# Reading a nanobody interface on PqqD

An arginine on one strand of the bacterial coenzyme PQQ synthesis protein D (PqqD) meets two loops of a nanobody at once. Around it, further strands and a neighbouring helical surface form the binding site.

Target sequence: MKLKEGILRHHDRNDEYIGVTTGDLAETFNGMIRYNTTTHFILEKLQADTTKEELITSLCQEYDVTPTEASADLTPLLQELTTLGLLEK

Starting nanobody: QVQLVESVGGLVQPGDSLRLSCAASGPTVSKYSFAWFRQVPGKEREFVSHIDTGGRASYADSVEGRFTISRDSAKRTVYLQMNTLAPEDTAAYYCAALRDSPGSFLEVFPIESWGQGTLVTVSS

Predicted complex (target, then binder):
């Protein structure tokens, strides 16, 4: 799985991130998303083709979480991205 | 749905300030968030700023610290205060109305309406 191209991302001073769809991707979802630093970490890993297992490993290495906790946070995020049409399979 | 009308833009000099306004009309204006975008001919529209229903503001890196977005719910108007303008700020500026859709990890803001746009020119 990989994040589709065409999301411009911005970081503001309040540790919030904004993604805005551009180009052909805006035909699938025309708008913006706002998210925190942990979600940003995951979206950066999704710039390259990866697996849910690799993302869980990365979260456990970066944060003080168990694989079960990482999976519980990751699953709904991946579903949100899929629903918006922002993921390539 | 919501109709949006931008104020007249302008021709200004580098370092000047300009304030744009966007009048919103229609049912349920209070339920919308608003954003400003800008476009140079031949390029894609780029995000400038967003203000949500609670008044929380966000900015593109290129304008942060120079531009301020605000809203006046009584007047149903959104403003963009643009300070320290430079020639690279020359563009057509568009306001947009977006829905707030909170999620577990993503706040999602689909764009539902656009204004007609207004030209801001910063001379070189």
């Amino acid at each position: 799985m990989k994040l589709k191209e065409g999301i411009l991302r911005h970081h503001d001073r309040n540790d919030e991130y904004i993604g805005v769809t551009t180009g052909d991707l805006a035909e699938t979802f025309n708008g913006m998303i706002r998210y925190n630093t942990t979600t940003h970490f995951i979206l950066e890993k999704l710039q390259a083709d990866t697996t849910k297992e690799e993302l869980i490993t990365s979260l456990c290495q970066e944060y003080d979480v168990t694989p079960t906790e990482a999976s519980a946070d990751l699953t709904p995020l991946l579903q949100e991205l899929t629903t918006l049409g922002l993921l390539e399979k | 749905q919501v109709q949006l009308v931008e104020s007249v833009g302008g021709l200004v000099q580098p370092g000047d300030s300009l304030r744009l306004s966007c009048a919103a009309s229609g049912p349920t204006v209070s339920k919308y968030s608003f954003a400003w975008f800008r476009q140079v001919p031949g390029k894609e529209r780029e995000f400038v700023s967003h203000i949500d229903t609670g008044g929380r503001a966000s900015y593109a890196d290129s304008v942060e610290g120079r531009f301020t977005i605000s809203r006046d719910s009584a007047k149903r108007t959104v403003y963009l205060q643009m300070n320290t303008l430079a020639p690279e700020d020359t563009a057509a500026y568009y306001c947009a109305a977006l829905r707030d859709s909170p999620g577990s990890f993503l706040e999602v803001f689909p764009i539902e309406s656009w204004g007609q746009g207004t030209l801001v020119t910063v001379s070189s």

All structures and outcomes here are computed, not measured. Numbering runs sequentially along each chain, without an antibody scheme. Each variant mutates the template, the best binder so far; mutated residues are always the binder's, and the partners they touch are the target's.

## CDR3 and its neighbours

Does the L106V, F109L variant bind more tightly than the template? Leu106 packs against the target's Tyr35, Leu77 and Leu81; Phe109 lies against Met32 and Arg34.

Result: No, predicted binding is far weaker. Val106 packs only against Ile33, and Leu109 loses Arg34. Both smaller side chains probably leave surface uncovered.

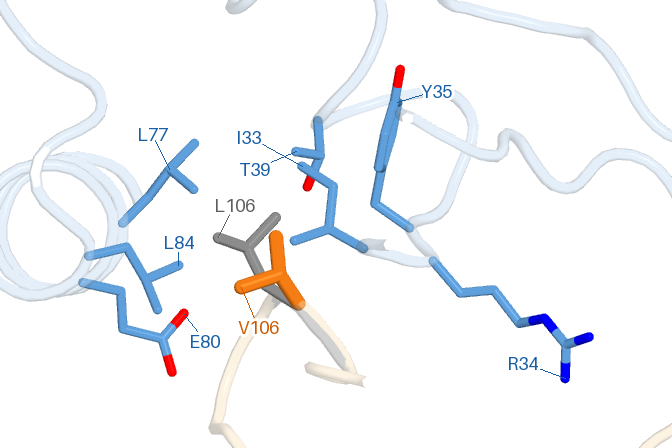
L106V beside Ile33, Tyr35 and Leu77, with the old side chain gray, the new one orange and target residues blue. Throughout, dashed lines are the polar contacts of just the one model drawn; the text counts only contacts that most of the models share.

What do D52M, S58N, G103H and L106S do to affinity? Asp52 forms a salt bridge with Arg34, Ser58 touches Ile18, Gly103 grazes Glu80, and Leu106 holds its hydrophobic patch.

Result: They lower predicted affinity sharply. No reliable bound arrangement emerges, so blame cannot be assigned, though removing both a salt bridge and a hydrophobic anchor is plausibly costly.

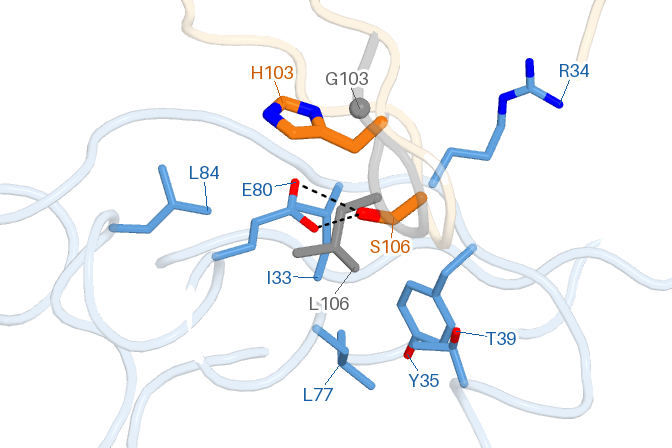
L106S and G103H near the target's Tyr35, Leu77 and Glu80.

Is complex formation favoured or disfavoured by S104P? The backbone of Ser104 hydrogen-bonds to Glu80.

Result: Favoured, in the prediction. Proline gives up that bond and packs against Glu80 instead; its ring may also steady the loop. Pro104 joins the template.

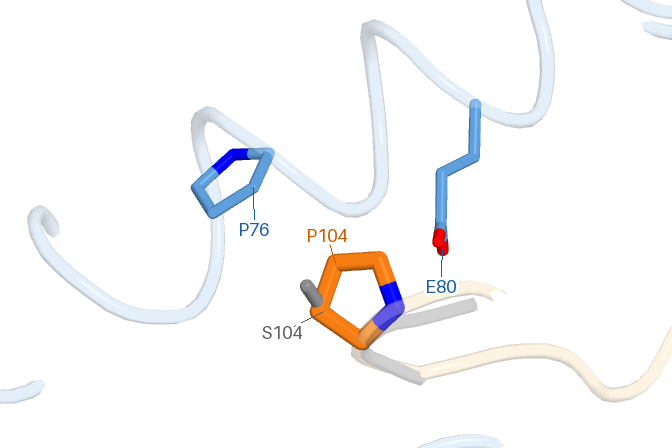
S104P beside the target's Pro76 and Glu80.

If the template acquires R56H, L98E, G103S and F105W, which way does binding move? Arg56 pairs with Glu16, Leu98 touches Met32, and Gly103 skims Glu80. Phe105 covers Asp73, Pro76 and Leu77 while its backbone bonds to Glu80.

Result: Steeply downward, as modelled. His56 loses the salt bridge, and Glu98 puts charge against Met32. The backbone of Trp105 bonds to Thr39 instead, and binder residues 104 to 106 lose their hold on Glu80, suggesting a displaced loop.

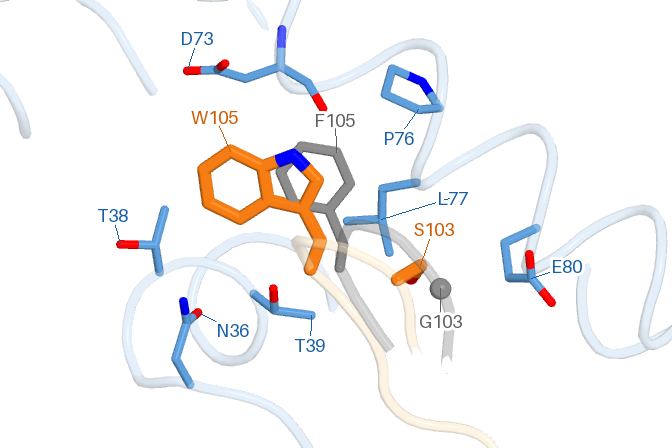
F105W and G103S near the target's Thr39, Leu77 and Glu80.

Does the G103T, F105L variant bind more tightly? Gly103 only brushes Glu80, while Phe105 rests on the helix bearing it.

Result: No, predicted binding is weaker. Leu105 loses Pro76, and the same switch from Glu80 to Thr39 appears. Either mutation could be responsible.

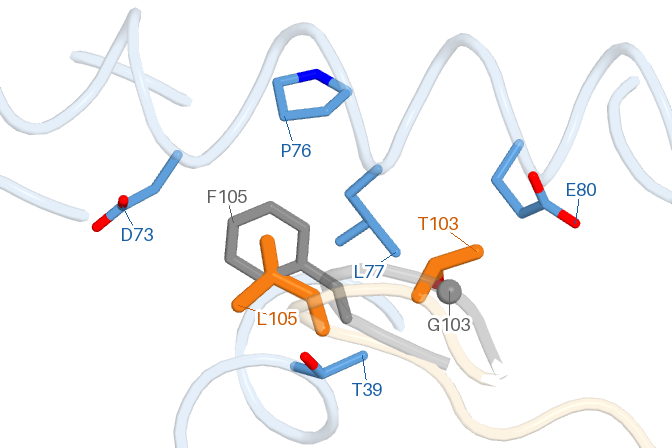
F105L and G103T near the target's Thr39, Pro76 and Glu80.

What does G103D with F105L, replacing the same two helix-facing residues, do to affinity?

Result: It lowers predicted affinity. Asp103 finds no stable partner, Leu105 packs only against Asp73, and the backbone bonds to Glu80 again disappear. Losing those bonds may be the shared cost.

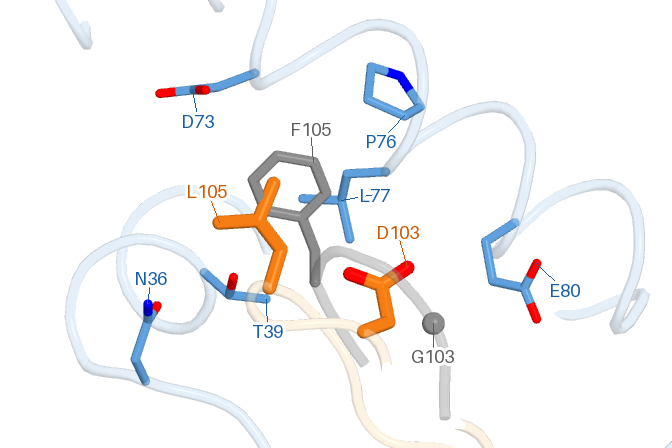
F105L and G103D near the target's Thr39, Asp73 and Glu80.

## CDR2 and CDR3 together

Is complex formation favoured by S58N and F105S? Ser58 now bonds to Asp12 and touches Ile18; Phe105 still covers Asp73, Pro76 and Leu77.

Result: Favoured, by prediction. Asn58 hydrogen-bonds to Asp12, Glu16 and Arg34. Ser105 sheds some packing but keeps the backbone bond to Glu80 and adds another through its hydroxyl. Both polar gains may contribute, and both mutations enter the template.

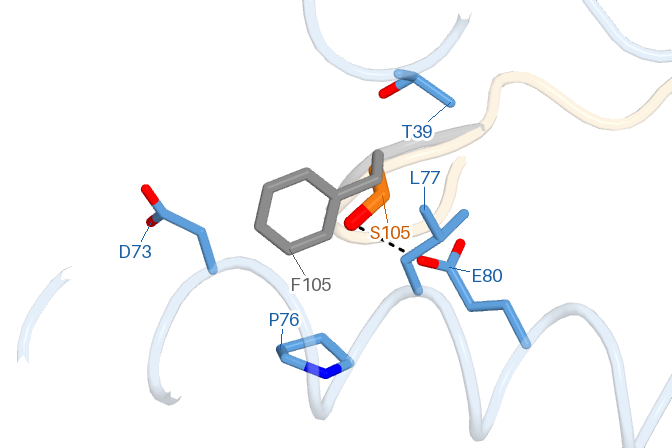
F105S beside the target's Leu77 and Glu80.

With H50I, R56K, D100H and P110R, where does binding move? His50 touches Met32, Arg56 pairs with Glu16, Asp100 has no lasting partner, and Pro110 meets Phe29.

Result: Upward, as modelled. The new residues keep the same partners, while the binder's Phe37 and Phe47 gain Met32 and its Leu98 loses it. Better hydrophobic enclosure of Met32 is one possible reason, but no mutation is isolated. All four carry forward.

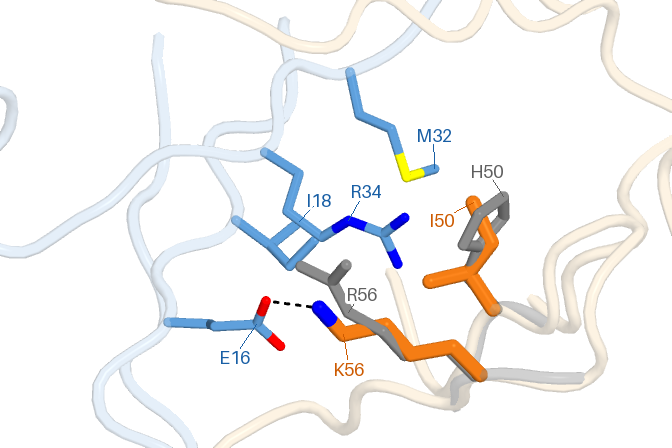
R56K and H50I near the target's Glu16, Met32 and Arg34.

Does the L106S, E107M variant bind more tightly? Leu106 nestles among Ile33, Tyr35, Leu77 and Leu81, and Glu107 forms a salt bridge with Arg34.

Result: No, predicted binding is weaker. Ser106 bonds to Glu80 but abandons the hydrophobic patch, Met107 keeps only the backbone bond to Arg34, and the binder's Ser105 releases Glu80. Lost leucine packing is a likely contributor.

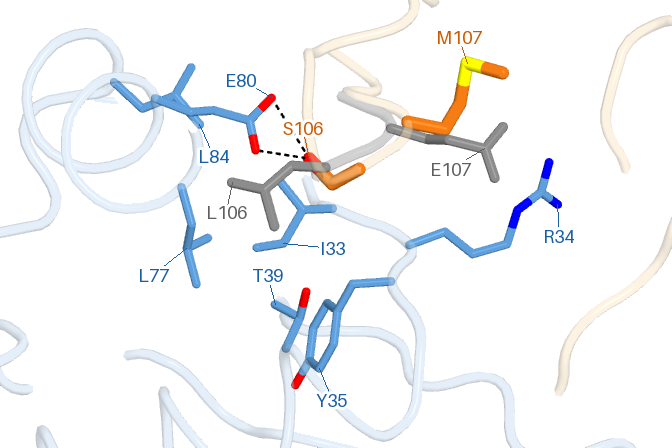
L106S and E107M near the target's Arg34, Tyr35 and Glu80.

What do S105R and E107S do to affinity? Ser105 holds Glu80 and touches Leu77; Glu107 pairs with Arg34.

Result: Nothing meaningful; predicted affinity holds steady and the template stays. Arg105 keeps the backbone bond to Glu80 and forms a salt bridge with Asp73, perhaps offsetting the one Ser107 cannot make.

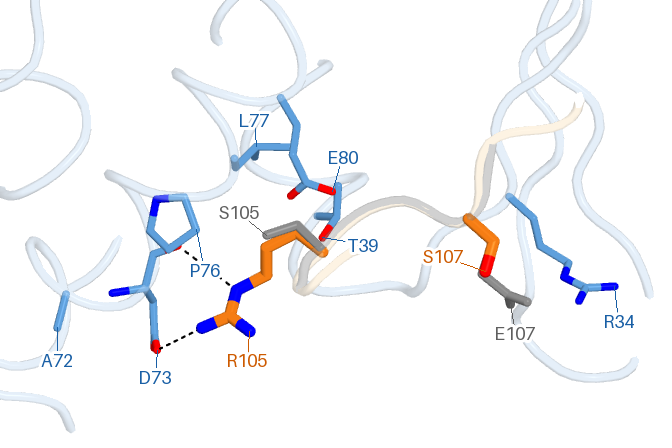
S105R and E107S near the target's Arg34, Asp73 and Glu80.

## Around the target's strands

Is complex formation favoured by N58V and I111L? Asn58 bonds to Asp12, Glu16 and Arg34; Ile111 lies along Asn30 and Gly31.

Result: Disfavoured, in the prediction. Leu111 preserves its predecessor's contacts, but Val58 merely packs against Asp12 and Ile18. The missing hydrogen bonds are the likelier cause.

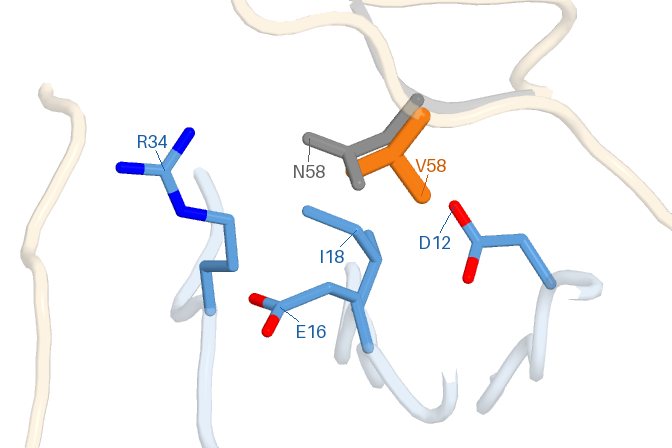
N58V among the target's Asp12, Glu16, Ile18 and Arg34.

If the template acquires K56R, which way does binding move? Lys56 pairs with Glu16 but sits near the like-charged Arg34.

Result: Probably nowhere; predicted binding stays flat. Arginine reproduces both the attraction and the repulsion, and Lys56 is retained.

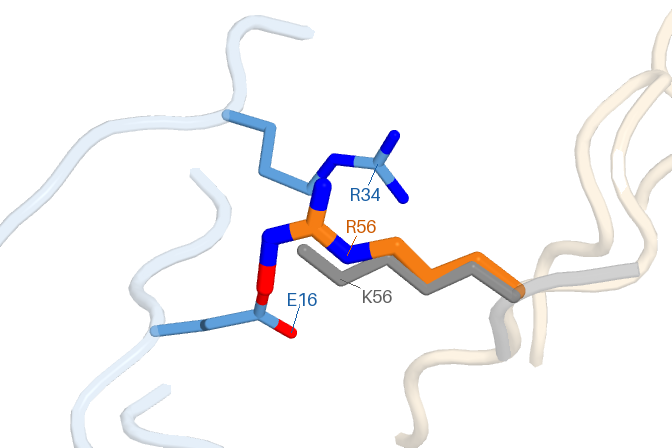
K56R beside the target's Glu16 and Arg34.

Does the K56Y, G103N, E107F, V108F variant bind more tightly? Lys56 and Glu107 pair with Glu16 and Arg34 respectively, Gly103 grazes Glu80, and Val108 fits against Phe29 and Leu84.

Result: No, predicted binding is far weaker, with no dependable placement on the target. Crowding by aromatic rings and lost salt bridges are possible causes, but cannot be separated.

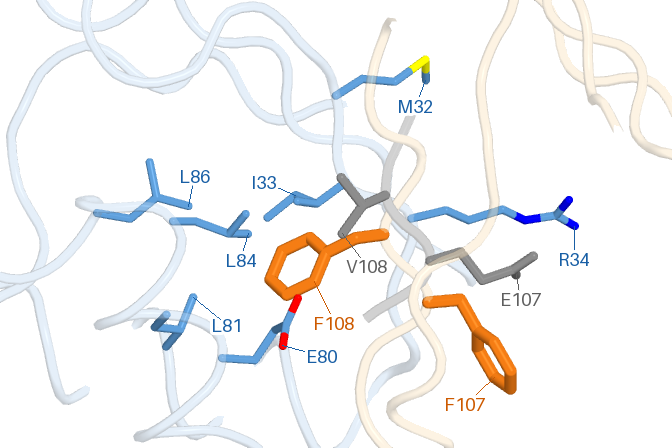
V108F and E107F near the target's Arg34, Leu81 and Leu84.

What does K56N, removing the lysine between Glu16 and Arg34, do to affinity?

Result: Nothing meaningful is predicted, so the template stands. Asn56 loses the salt bridge and scarcely reaches Arg34. The lost attraction and relieved repulsion may roughly cancel.

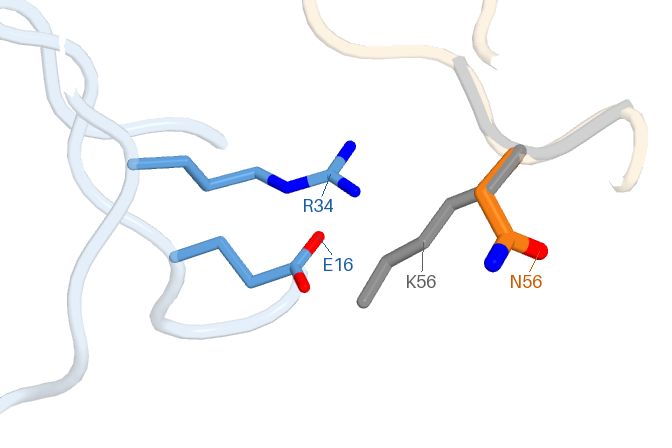
K56N beside the target's Glu16 and Arg34.

Is complex formation favoured by I50H and N58Y? Ile50 touches Met32, and Asn58 links Asp12, Glu16 and Arg34.

Result: Disfavoured, as modelled. Tyr58 bonds to Glu16 and Arg34 but only packs against Asp12. His50 keeps Met32, though the binder's Phe37 loses it. Either change could matter.

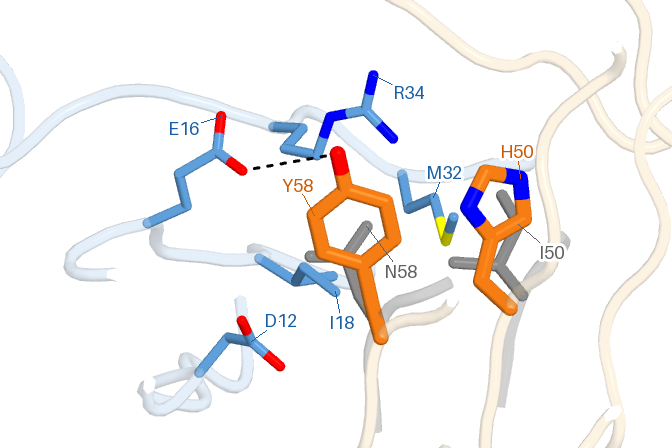
N58Y and I50H near the target's Asp12, Met32 and Arg34.

With N58T alone, replacing the amide that links those charged residues, where does binding move?

Result: Downward, in the prediction. Thr58 retains the bond to Arg34 but loses those to Asp12 and Glu16. Asparagine, able to both donate and accept hydrogen bonds through its amide, appears to fit this cluster better.

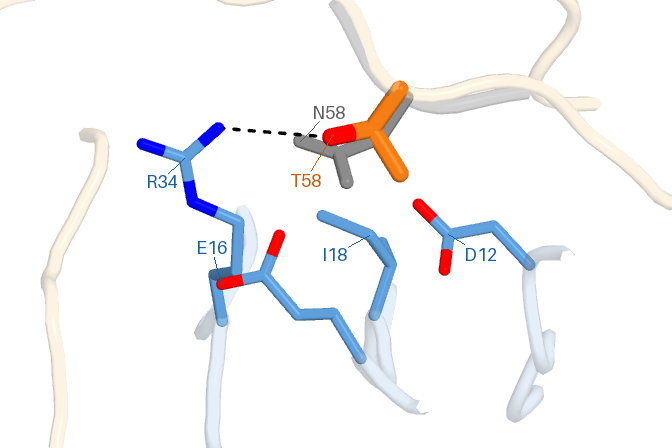
N58T among the target's Asp12, Glu16 and Arg34.

## What PqqD asks of a binder

The best design carries H50I, R56K, S58N, D100H, S104P, F105S and P110R, and is predicted to bind far better than the starting nanobody.

Final sequence: QVQLVESVGGLVQPGDSLRLSCAASGPTVSKYSFAWFRQVPGKEREFVSIIDTGGKANYADSVEGRFTISRDSAKRTVYLQMNTLAPEDTAAYYCAALRHSPGPSLEVFRIESWGQGTLVTVSS

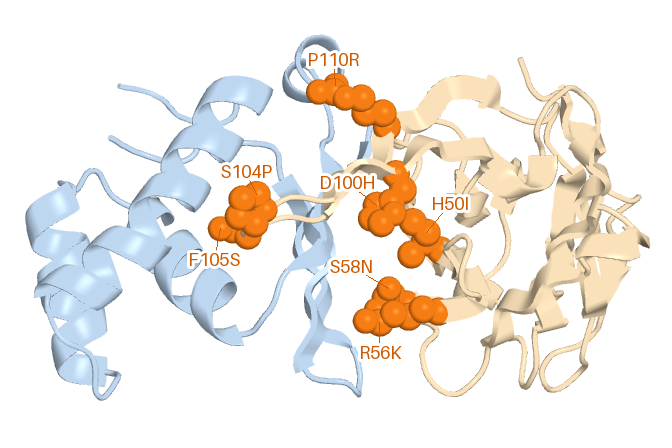
The final complex, with the target pale blue, the binder pale orange and side chains differing from the start as orange spheres.

The predictions favour a CDR3 whose backbone at 107, 109 and 111 pairs with the target's Arg34, Met32 and Asn30, and at 105 and 106 bonds to its Glu80. Proline suits binder position 104. Serine suits 105, and arginine appears tolerable there. Leu106 and Val108 supply aliphatic packing, while Phe37, Phe47, Ile50 and Phe109 surround the target's Met32.

At the target's Asp12, Glu16 and Arg34, the predictions favour asparagine at binder position 58, with Asp52 and Glu107 as acidic partners for the arginine. Position 56 accepts lysine, arginine or asparagine alike.

They argue against threonine at 58, and probably valine or tyrosine. Shrinking Leu106, replacing Gly103, and putting leucine or tryptophan at 105 also look unfavourable, although each is seen only alongside other mutations.